Student: How does a small protein hold a surface that is greasy in one spot and charged in the next? Nonpolar side chains want to be covered, while charged ones want either an opposite charge or water. This patch of a cyanobacterial thioredoxin offers both, and our binder is a 70-residue helical miniprotein. Here are the two chains.

Target, thioredoxin: MVLSVNEHTFKQAVLEADGLVLVSFGTPWCGPCRILSKYLNRIDEDATHQMKVVQVNADENFKLAHDYRLKQIPTLILFDQGEVIQRIETFESRTLIREQLQAILEQVPHSA
Binder, starting design: PPEIDPEEFLKDPENRKKFAEKLAEYLREKGSDPSVVKEELSKEDNEEFIELILIVLRRSSQKIIHEVLQ

This is the structural model for those sequences.
């Protein structure tokens, strides 16, 4: 299960993390968000990826949505050592979702 | 009950004030800090923040919509 993060835990879970954190901004009722969540759960369960995955419910965390200037839901933001290194805002199809996540995973270190 | 279009509702500045108060109450109930909502909606030029609200509300549950637009 992907860890849920809010404005009170975001700094500790994301900004102070020592490596890669993939943050998913969404809501539980959004169709594309549900599709994305299934892929993110698989990624989170795969222990070979050196990447933490968390989710933020935007309708309860407007401060975070505002701070990161969200232009659409869902939005993925990849952090490395607390710095934003990539944003993904296009989730038009299941195929595109998979391709974009695979591209992120190609940037992720693997356990030796 | 009649459905409210958030975009039309938020065109009226008086409705923005009512909305800010109700959303702030909702956020406090959820343990979230309402200050960003109150601060941004009090500005004369708040169109960017209104767009953010609409983006989120269109993806939100009907419960939240009922609580913040009624």
């Amino acid at each position: 299960m992907v860890l849920s993060v809010n404005e009170h835990t975001f700094k500790q879970a994301v900004l102070e993390a020592d490596g890669l954190v993939l943050v998913s901004f969404g809501t539980p009722w959004c169709g594309p968000c549900r599709i994305l969540s299934k892929y993110l759960n698989r990624i989170d369960e795969d222990a070979t990826h050196q990447m933490k995955v968390v989710q933020v419910n935007a309708d309860e965390n407007f401060k975070l949505a505002h701070d990161y200037r969200l232009k659409q839901i869902p939005t993925l933001i990849l952090f490395d050592q607390g710095e934003v290194i990539q944003r993904i805002e296009t989730f038009e199809s299941r195929t595109l979702i998979r391709e974009q996540l695979q591209a992120i995973l190609e940037q992720v270190p693997h356990s030796a | 009950p009649p459905e409210i279009d958030p975009e039309e509702f938020l065109k009226d500045p008086e409705n923005r004030k009512k909305f800010a108060e109700k959303l702030a109450e909702y956020l406090r109930e959820k343990g979230s800090d309402p200050s960003v909502v109150k601060e941004e909606l009090s500005k004369e030029d708040n169109e960017e923040f209104i767009e953010l609200i609409l983006i989120v509300l269109r993806r939100s549950s009907q419960k939240i919509i009922h609580e913040v637009l009624q």

Tutor: Thioredoxin is a small redox protein, and target Trp29 and Cys30 belong to its active-site motif. Near them, Phe62, Ala65 and Leu70 offer nonpolar surface, His66 adds a polar ring, Glu7, Asp59 and Glu60 are acidic, and Lys63, Arg69 and Lys71 are basic. The starting binder meets this patch with helices 2 to 5 and the loop after helix 2. All the structures and all the outcomes here come from computation; nothing was measured, so whether any of these designs binds is unknown.

Student: Start with that loop. What does lysine in place of Asp33 do?

Tutor: It scores far below the starting design, which stays the running best. Asp33 uses its backbone to hydrogen-bond target Glu7. With lysine, the model settles on no trustworthy pose, so there are no new contacts to read. Since the old bond doesn't involve the side chain, the contacts don't explain the size of the drop.

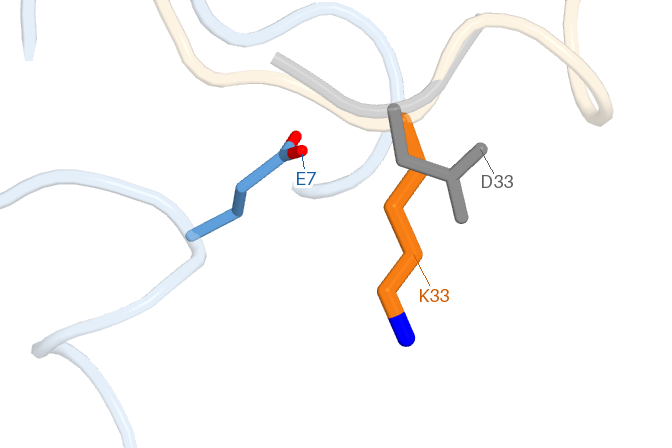
Lysine in place of Asp33, laid onto the earlier pose, with the old side chain gray, the new one orange and target Glu7 blue. In every panel, a dashed line is a polar contact in that particular model; the description keeps to bonds found in a majority of the models.

Student: One position earlier in the loop, the next trial puts proline in place of Ser32.

Tutor: This one scores level with the running best and isn't carried forward. The Ser32 side chain hydrogen-bonds the backbone of target Glu60. Proline gives that up and lies against target Phe62, Lys63 and His66 instead. The pose shifts too: Lys30 gains backbone bonds to target Phe62 and Lys63, and Phe49 reaches Phe62, while Gly31 loses its backbone bond to target His8 and Leu23 and Leu27 lose contacts. Probably the gains and losses roughly cancel.

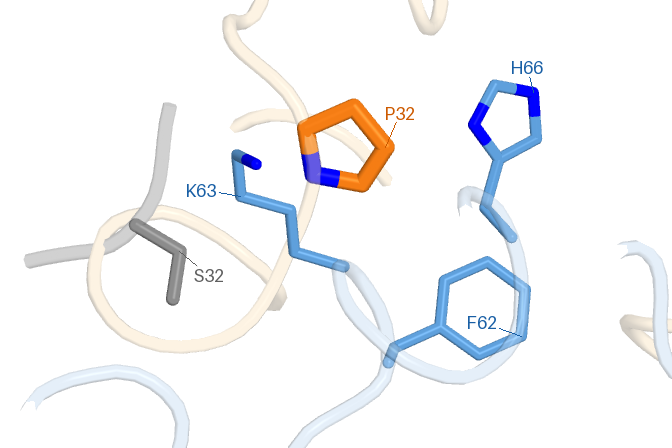
Proline in place of Ser32, with the old binder laid onto the new pose, near target Phe62, Lys63 and His66.

Student: Now a double mutation: arginine in place of Glu48 on helix 4, and glutamate in place of Ile64 on helix 5.

Tutor: Far below the running best, so the starting design stands. Glu48 forms salt bridges with target Arg69 and Lys71, and Ile64 rests against target Asp59. No reliable pose emerges for the double mutant. A likely reason is charge: arginine would face two basic residues, and glutamate an acidic one. The trial can't say which mutation does more harm.

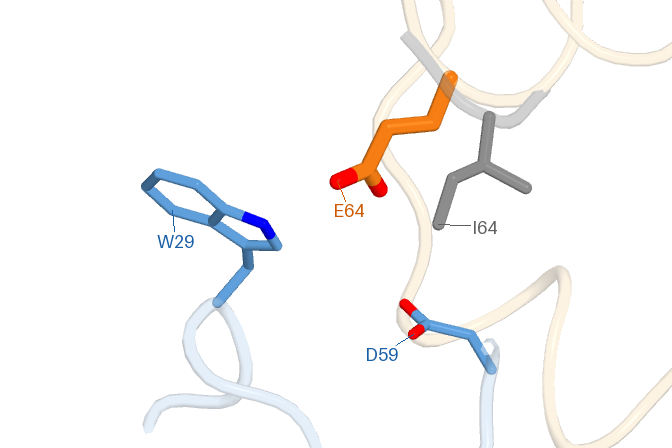
Glutamate in place of Ile64, laid onto the earlier pose, near target Trp29 and Asp59.

Student: Next door on helix 4, histidine replaces Phe49.

Tutor: The score falls far below the running best, and the mutation is dropped. Phe49 covers target His66 in the starting design; with histidine, the predicted pose can't be trusted. Both side chains are aromatic, so the likelier problem is that histidine is smaller and more polar.

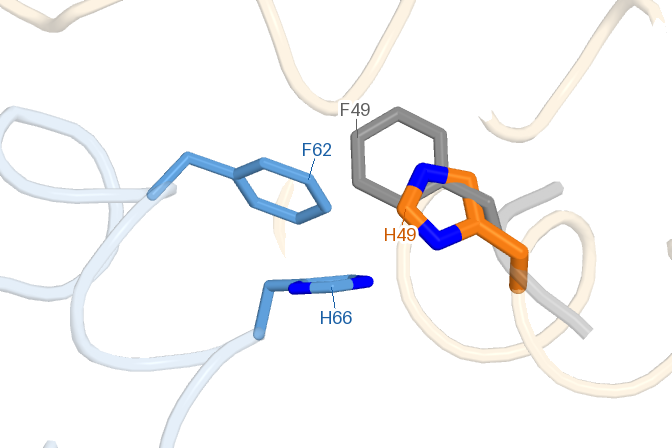
Histidine in place of Phe49, near target Phe62 and His66.

Student: Helix 5 changes twice in the next trial: isoleucine in place of Arg59 and arginine in place of Ser61.

Tutor: The pair scores about the same as the running best, which doesn't change. Arg59 starts with a backbone bond to target Thr27, a side-chain bond to the backbone of target Ile73, and contact with Cys30 and Ile73. Isoleucine trades all that for target Trp29. Ser61 used to touch Trp29, but arginine there finds no steady partner. Elsewhere, Tyr26 gains a bond to target Asp59, and Ser32 swaps the Glu60 backbone for Glu7 and the backbone of Phe62. Leu23 and Leu27 each lose a contact. Again, gains may offset losses.

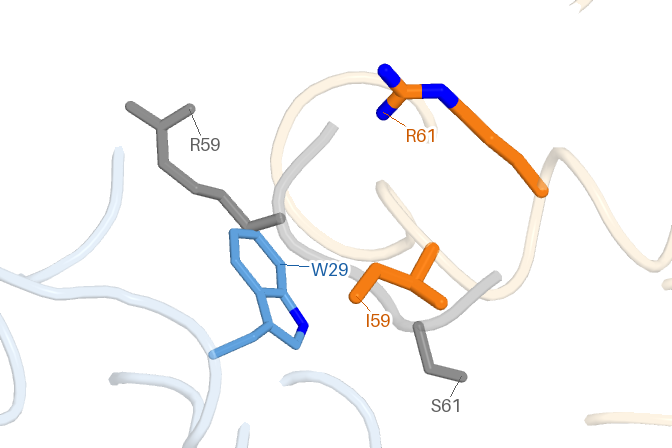
Isoleucine in place of Arg59 and arginine in place of Ser61, with the old binder laid onto the new pose, near target Trp29.

Student: Back to the loop, with glutamine in place of Ser32, plus isoleucine in place of Ser60 on helix 5.

Tutor: Together they score below the running best, though not drastically. Glutamine's side chain bonds to the backbones of target Asp59, Glu60 and Phe62, more than serine manages. But Ser60 had a hydrogen bond to target Asp59, and isoleucine makes no steady contact. The pose also shifts, costing Gly31 its backbone bond to target His8, although Phe49 and Leu52 now reach Phe62. Isoleucine's side chain can't hydrogen-bond, which may be part of the cost, but the two mutations aren't separated.

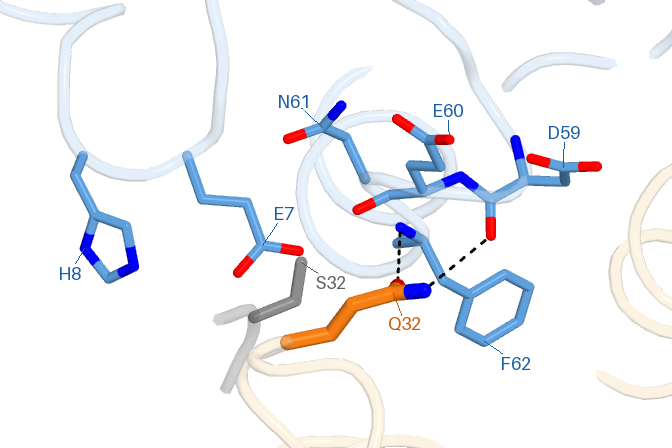
Glutamine in place of Ser32, near target Glu7, His8, Asp59, Glu60, Asn61 and Phe62.

Student: What about proline in place of Arg58, at the start of helix 5?

Tutor: That scores above the running best and becomes the new one. Arg58 has no steady target contact, whereas Pro58 lies against target Trp29. As the pose shifts, Tyr26 bonds to target Asp59, and Ser32 bonds to Glu7 and the backbone of Phe62, giving up the Glu60 backbone. Leu23 and Leu27 lose some contact. A nonpolar side chain plausibly suits tryptophan's broad ring, and this time the mutation stands alone.

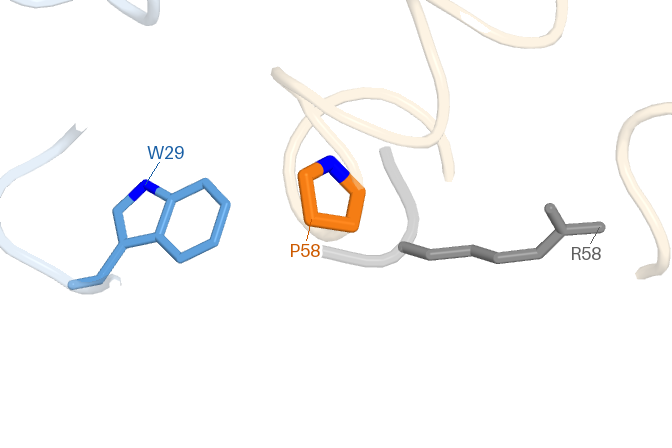
Proline in place of Arg58, with the old binder laid onto the new pose, near target Trp29.

Student: With Pro58 kept, the following trial has asparagine in place of Glu51 and leucine in place of Ile64.

Tutor: Another score above the running best, so both mutations are carried forward. Yet neither position has a steady target contact before or after; Ile64 had already lost its touch on target Asp59. The contacts offer no explanation, and the credit can't be divided.

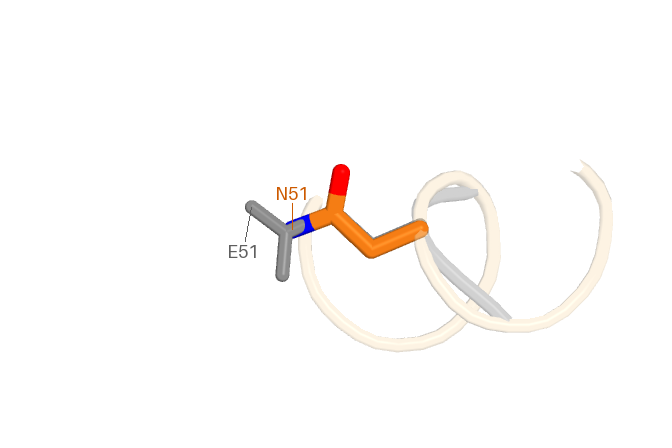
Asparagine in place of Glu51, with no target residue close enough to be drawn.

Student: Then lysine in place of Tyr26 on helix 2, together with aspartate in place of Glu48.

Tutor: Far below the running best, which keeps both original residues. Lys26 loses tyrosine's hydrogen bond to target Asp59 and finds no steady partner. Asp48 hardly meets target Lys71, where Glu48 had a salt bridge. Lys30 does gain a salt bridge with Asp59, but that evidently isn't enough. Aspartate carries the same charge on a shorter side chain, so reach may be the trouble at 48; how much each mutation costs stays open.

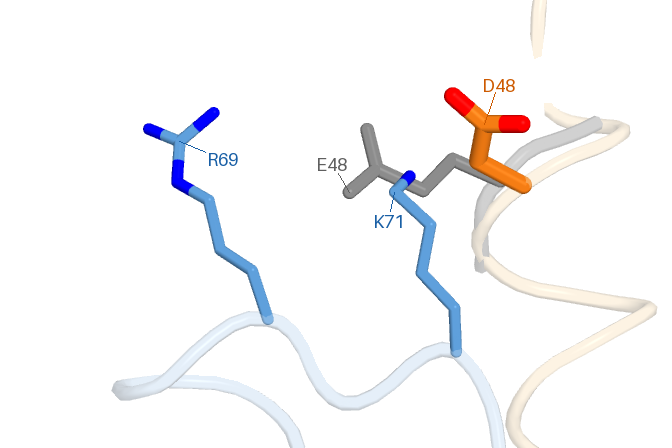
Aspartate in place of Glu48, near target Arg69 and Lys71.

Student: Glutamine in place of Leu52, in the middle of helix 4?

Tutor: On its own, this mutation scores far below the running best. Leu52 nestles among target Phe62, Ala65, His66 and Leu70. Glutamine still touches Phe62 and His66, and it adds hydrogen bonds to His66 and to the backbones of Ala65 and Leu70. So contact isn't lost so much as changed in kind. The likely lesson is that a polar side chain suits this largely nonpolar pocket poorly, even with bonds to show for it.

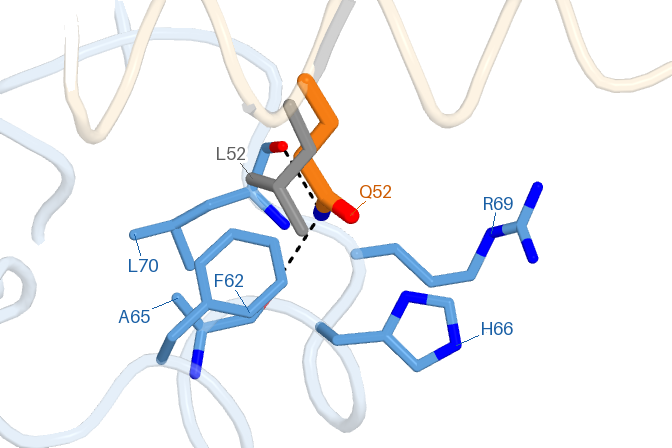
Glutamine in place of Leu52, near target Phe62, Ala65, His66, Arg69 and Leu70.

Student: The same position then gets valine, with phenylalanine in place of Leu27 on helix 2.

Tutor: The running best holds, because this pair scores far below it. Leu27 covers target Phe62, and Leu52 fills the pocket just described. The model gives no dependable pose for the pair. Valine is smaller than leucine and may fill the space less well, but the phenylalanine could equally be to blame.

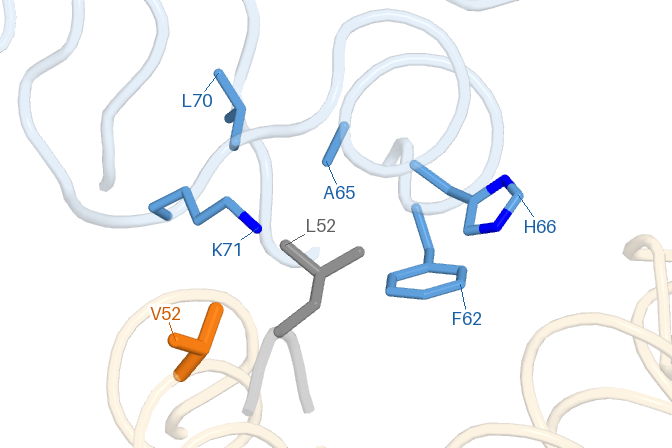
Valine in place of Leu52, near target Phe62, Ala65, His66, Leu70 and Lys71.

Student: Over to helix 3: phenylalanine in place of Val36.

Tutor: It scores above the running best and is carried forward. Val36 touches only target His66; Phe36 spreads over Phe62, Lys63 and His66. The larger aromatic side chain probably helps by covering more of the surface.

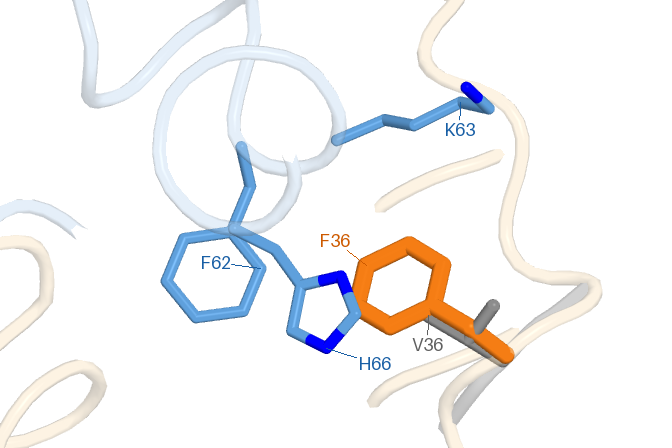
Phenylalanine in place of Val36, near target Phe62, Lys63 and His66.

Student: And isoleucine in place of Val56, late in helix 4?

Tutor: No real difference: it scores level with the running best, so Val56 stays. Both side chains sit against target Ala58 and Phe62. They are similar in size and equally nonpolar, which fits the flat result.

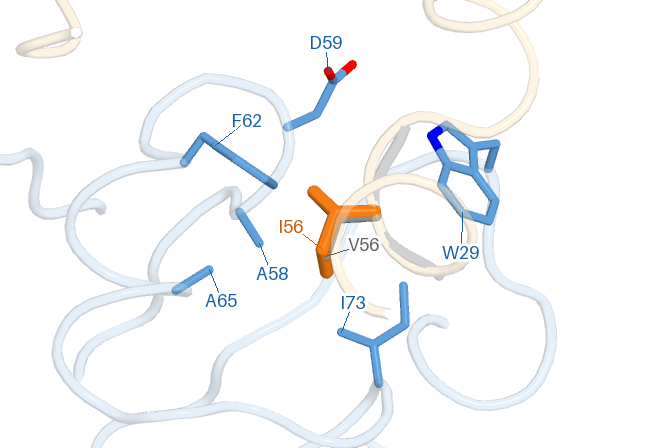
Isoleucine in place of Val56, near target Trp29, Ala58, Asp59, Phe62, Ala65 and Ile73.

Student: Next, phenylalanine in place of Leu52 and proline in place of Ile55, both on helix 4.

Tutor: The score drops far below the running best. Phe52 keeps all four of leucine's target neighbors. Ile55, however, had rested against target Lys71 and Gln72, and Pro55 only grazes Ile73. Ser32 also loses its bonds to the backbones of target Phe62 and Lys63, while Glu40 gains a salt bridge with Arg69. The lost contact at 55 may matter, but the trial doesn't isolate it.

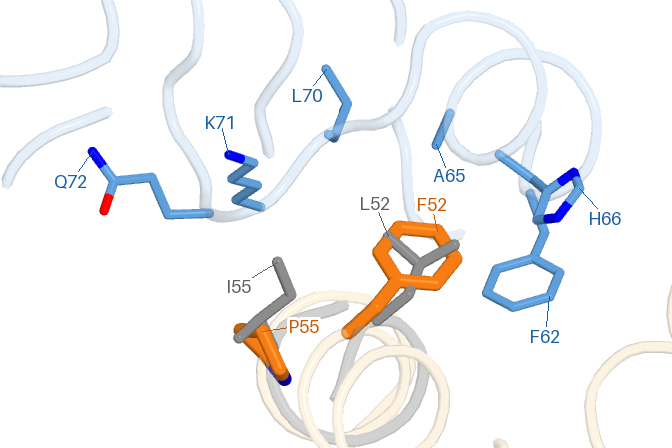
Phenylalanine in place of Leu52 and proline in place of Ile55, near target Phe62, Ala65, His66, Leu70, Lys71 and Gln72.

Student: Ile55 changes again, this time to tryptophan, alongside serine in place of Gly31.

Tutor: Also far below the running best. Ser31 keeps the backbone bond to target His8. Trp55 stays on Gln72 but loses Lys71, so the much larger side chain may simply fit badly. The pairing keeps that tentative.

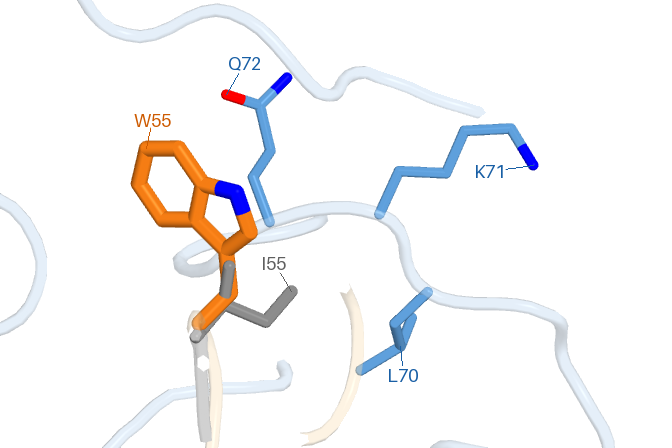
Tryptophan in place of Ile55, near target Leu70, Lys71 and Gln72.

Student: Glutamine returns in place of Ser32, now with asparagine in place of the binder's own His66.

Tutor: Below the running best, so neither is kept. Ser32 now bonds to target Glu7 and to the backbones of Phe62 and Lys63. Glutamine, being longer, bonds instead to the backbones of Asp59, Glu60 and Phe62, and Tyr26 loses its bond to Asp59. The binder's residue 66 has no steady contact either way. The lost bonds may explain the drop, but the pair isn't separated.

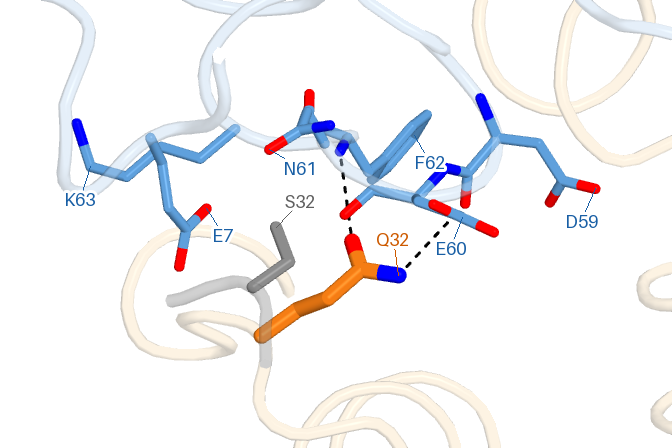
Glutamine in place of Ser32, near target Glu7, Asp59, Glu60, Asn61, Phe62 and Lys63.

Student: So which design comes out best overall?

Tutor: The one carrying Phe36, Asn51, Pro58 and Leu64, which scores far above the starting design.

Best design: PPEIDPEEFLKDPENRKKFAEKLAEYLREKGSDPSFVKEELSKEDNEEFINLILIVLPRSSQKLIHEVLQ

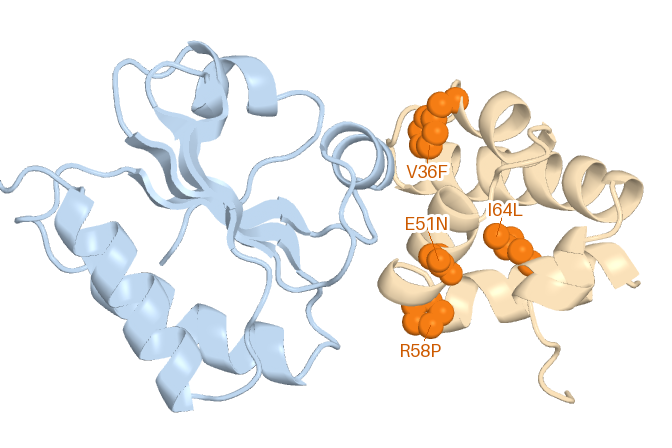
The whole complex, target pale blue and binder pale orange, with the side chains that differ from the start as orange spheres.

Student: What, then, does this target want from a binder?

Tutor: The predictions favor a nonpolar center, built around target Phe62 and His66. Phe49 and Leu52 carry much of it: histidine at 49 and glutamine at 52 each fail alone, so polar replacements there are best avoided. Leucine remains the safest choice at 52, since valine and phenylalanine were tried only in losing pairs. Position 36 favors a large aromatic side chain, position 56 accepts valine or isoleucine, and proline at 58 suits Trp29.

Around that center, charge should be matched. An acidic side chain at 48 faces target Arg69 and Lys71, and glutamate looks better than the shorter aspartate or the wrongly charged arginine, though both came with partners. Tyr26 can bond to Asp59. Ile55 is worth keeping, with the same caution about pairs.

In the loop, Asp33 is best left alone, even though its contacts don't say why. Ser32 does well with small size and hydrogen bonds; proline merely matched it in the starting design, and glutamine scored lower in both its pairs. Finally, Asn51 and Leu64 are a reminder that a predicted gain can come without any visible contact, and should be taught as unexplained.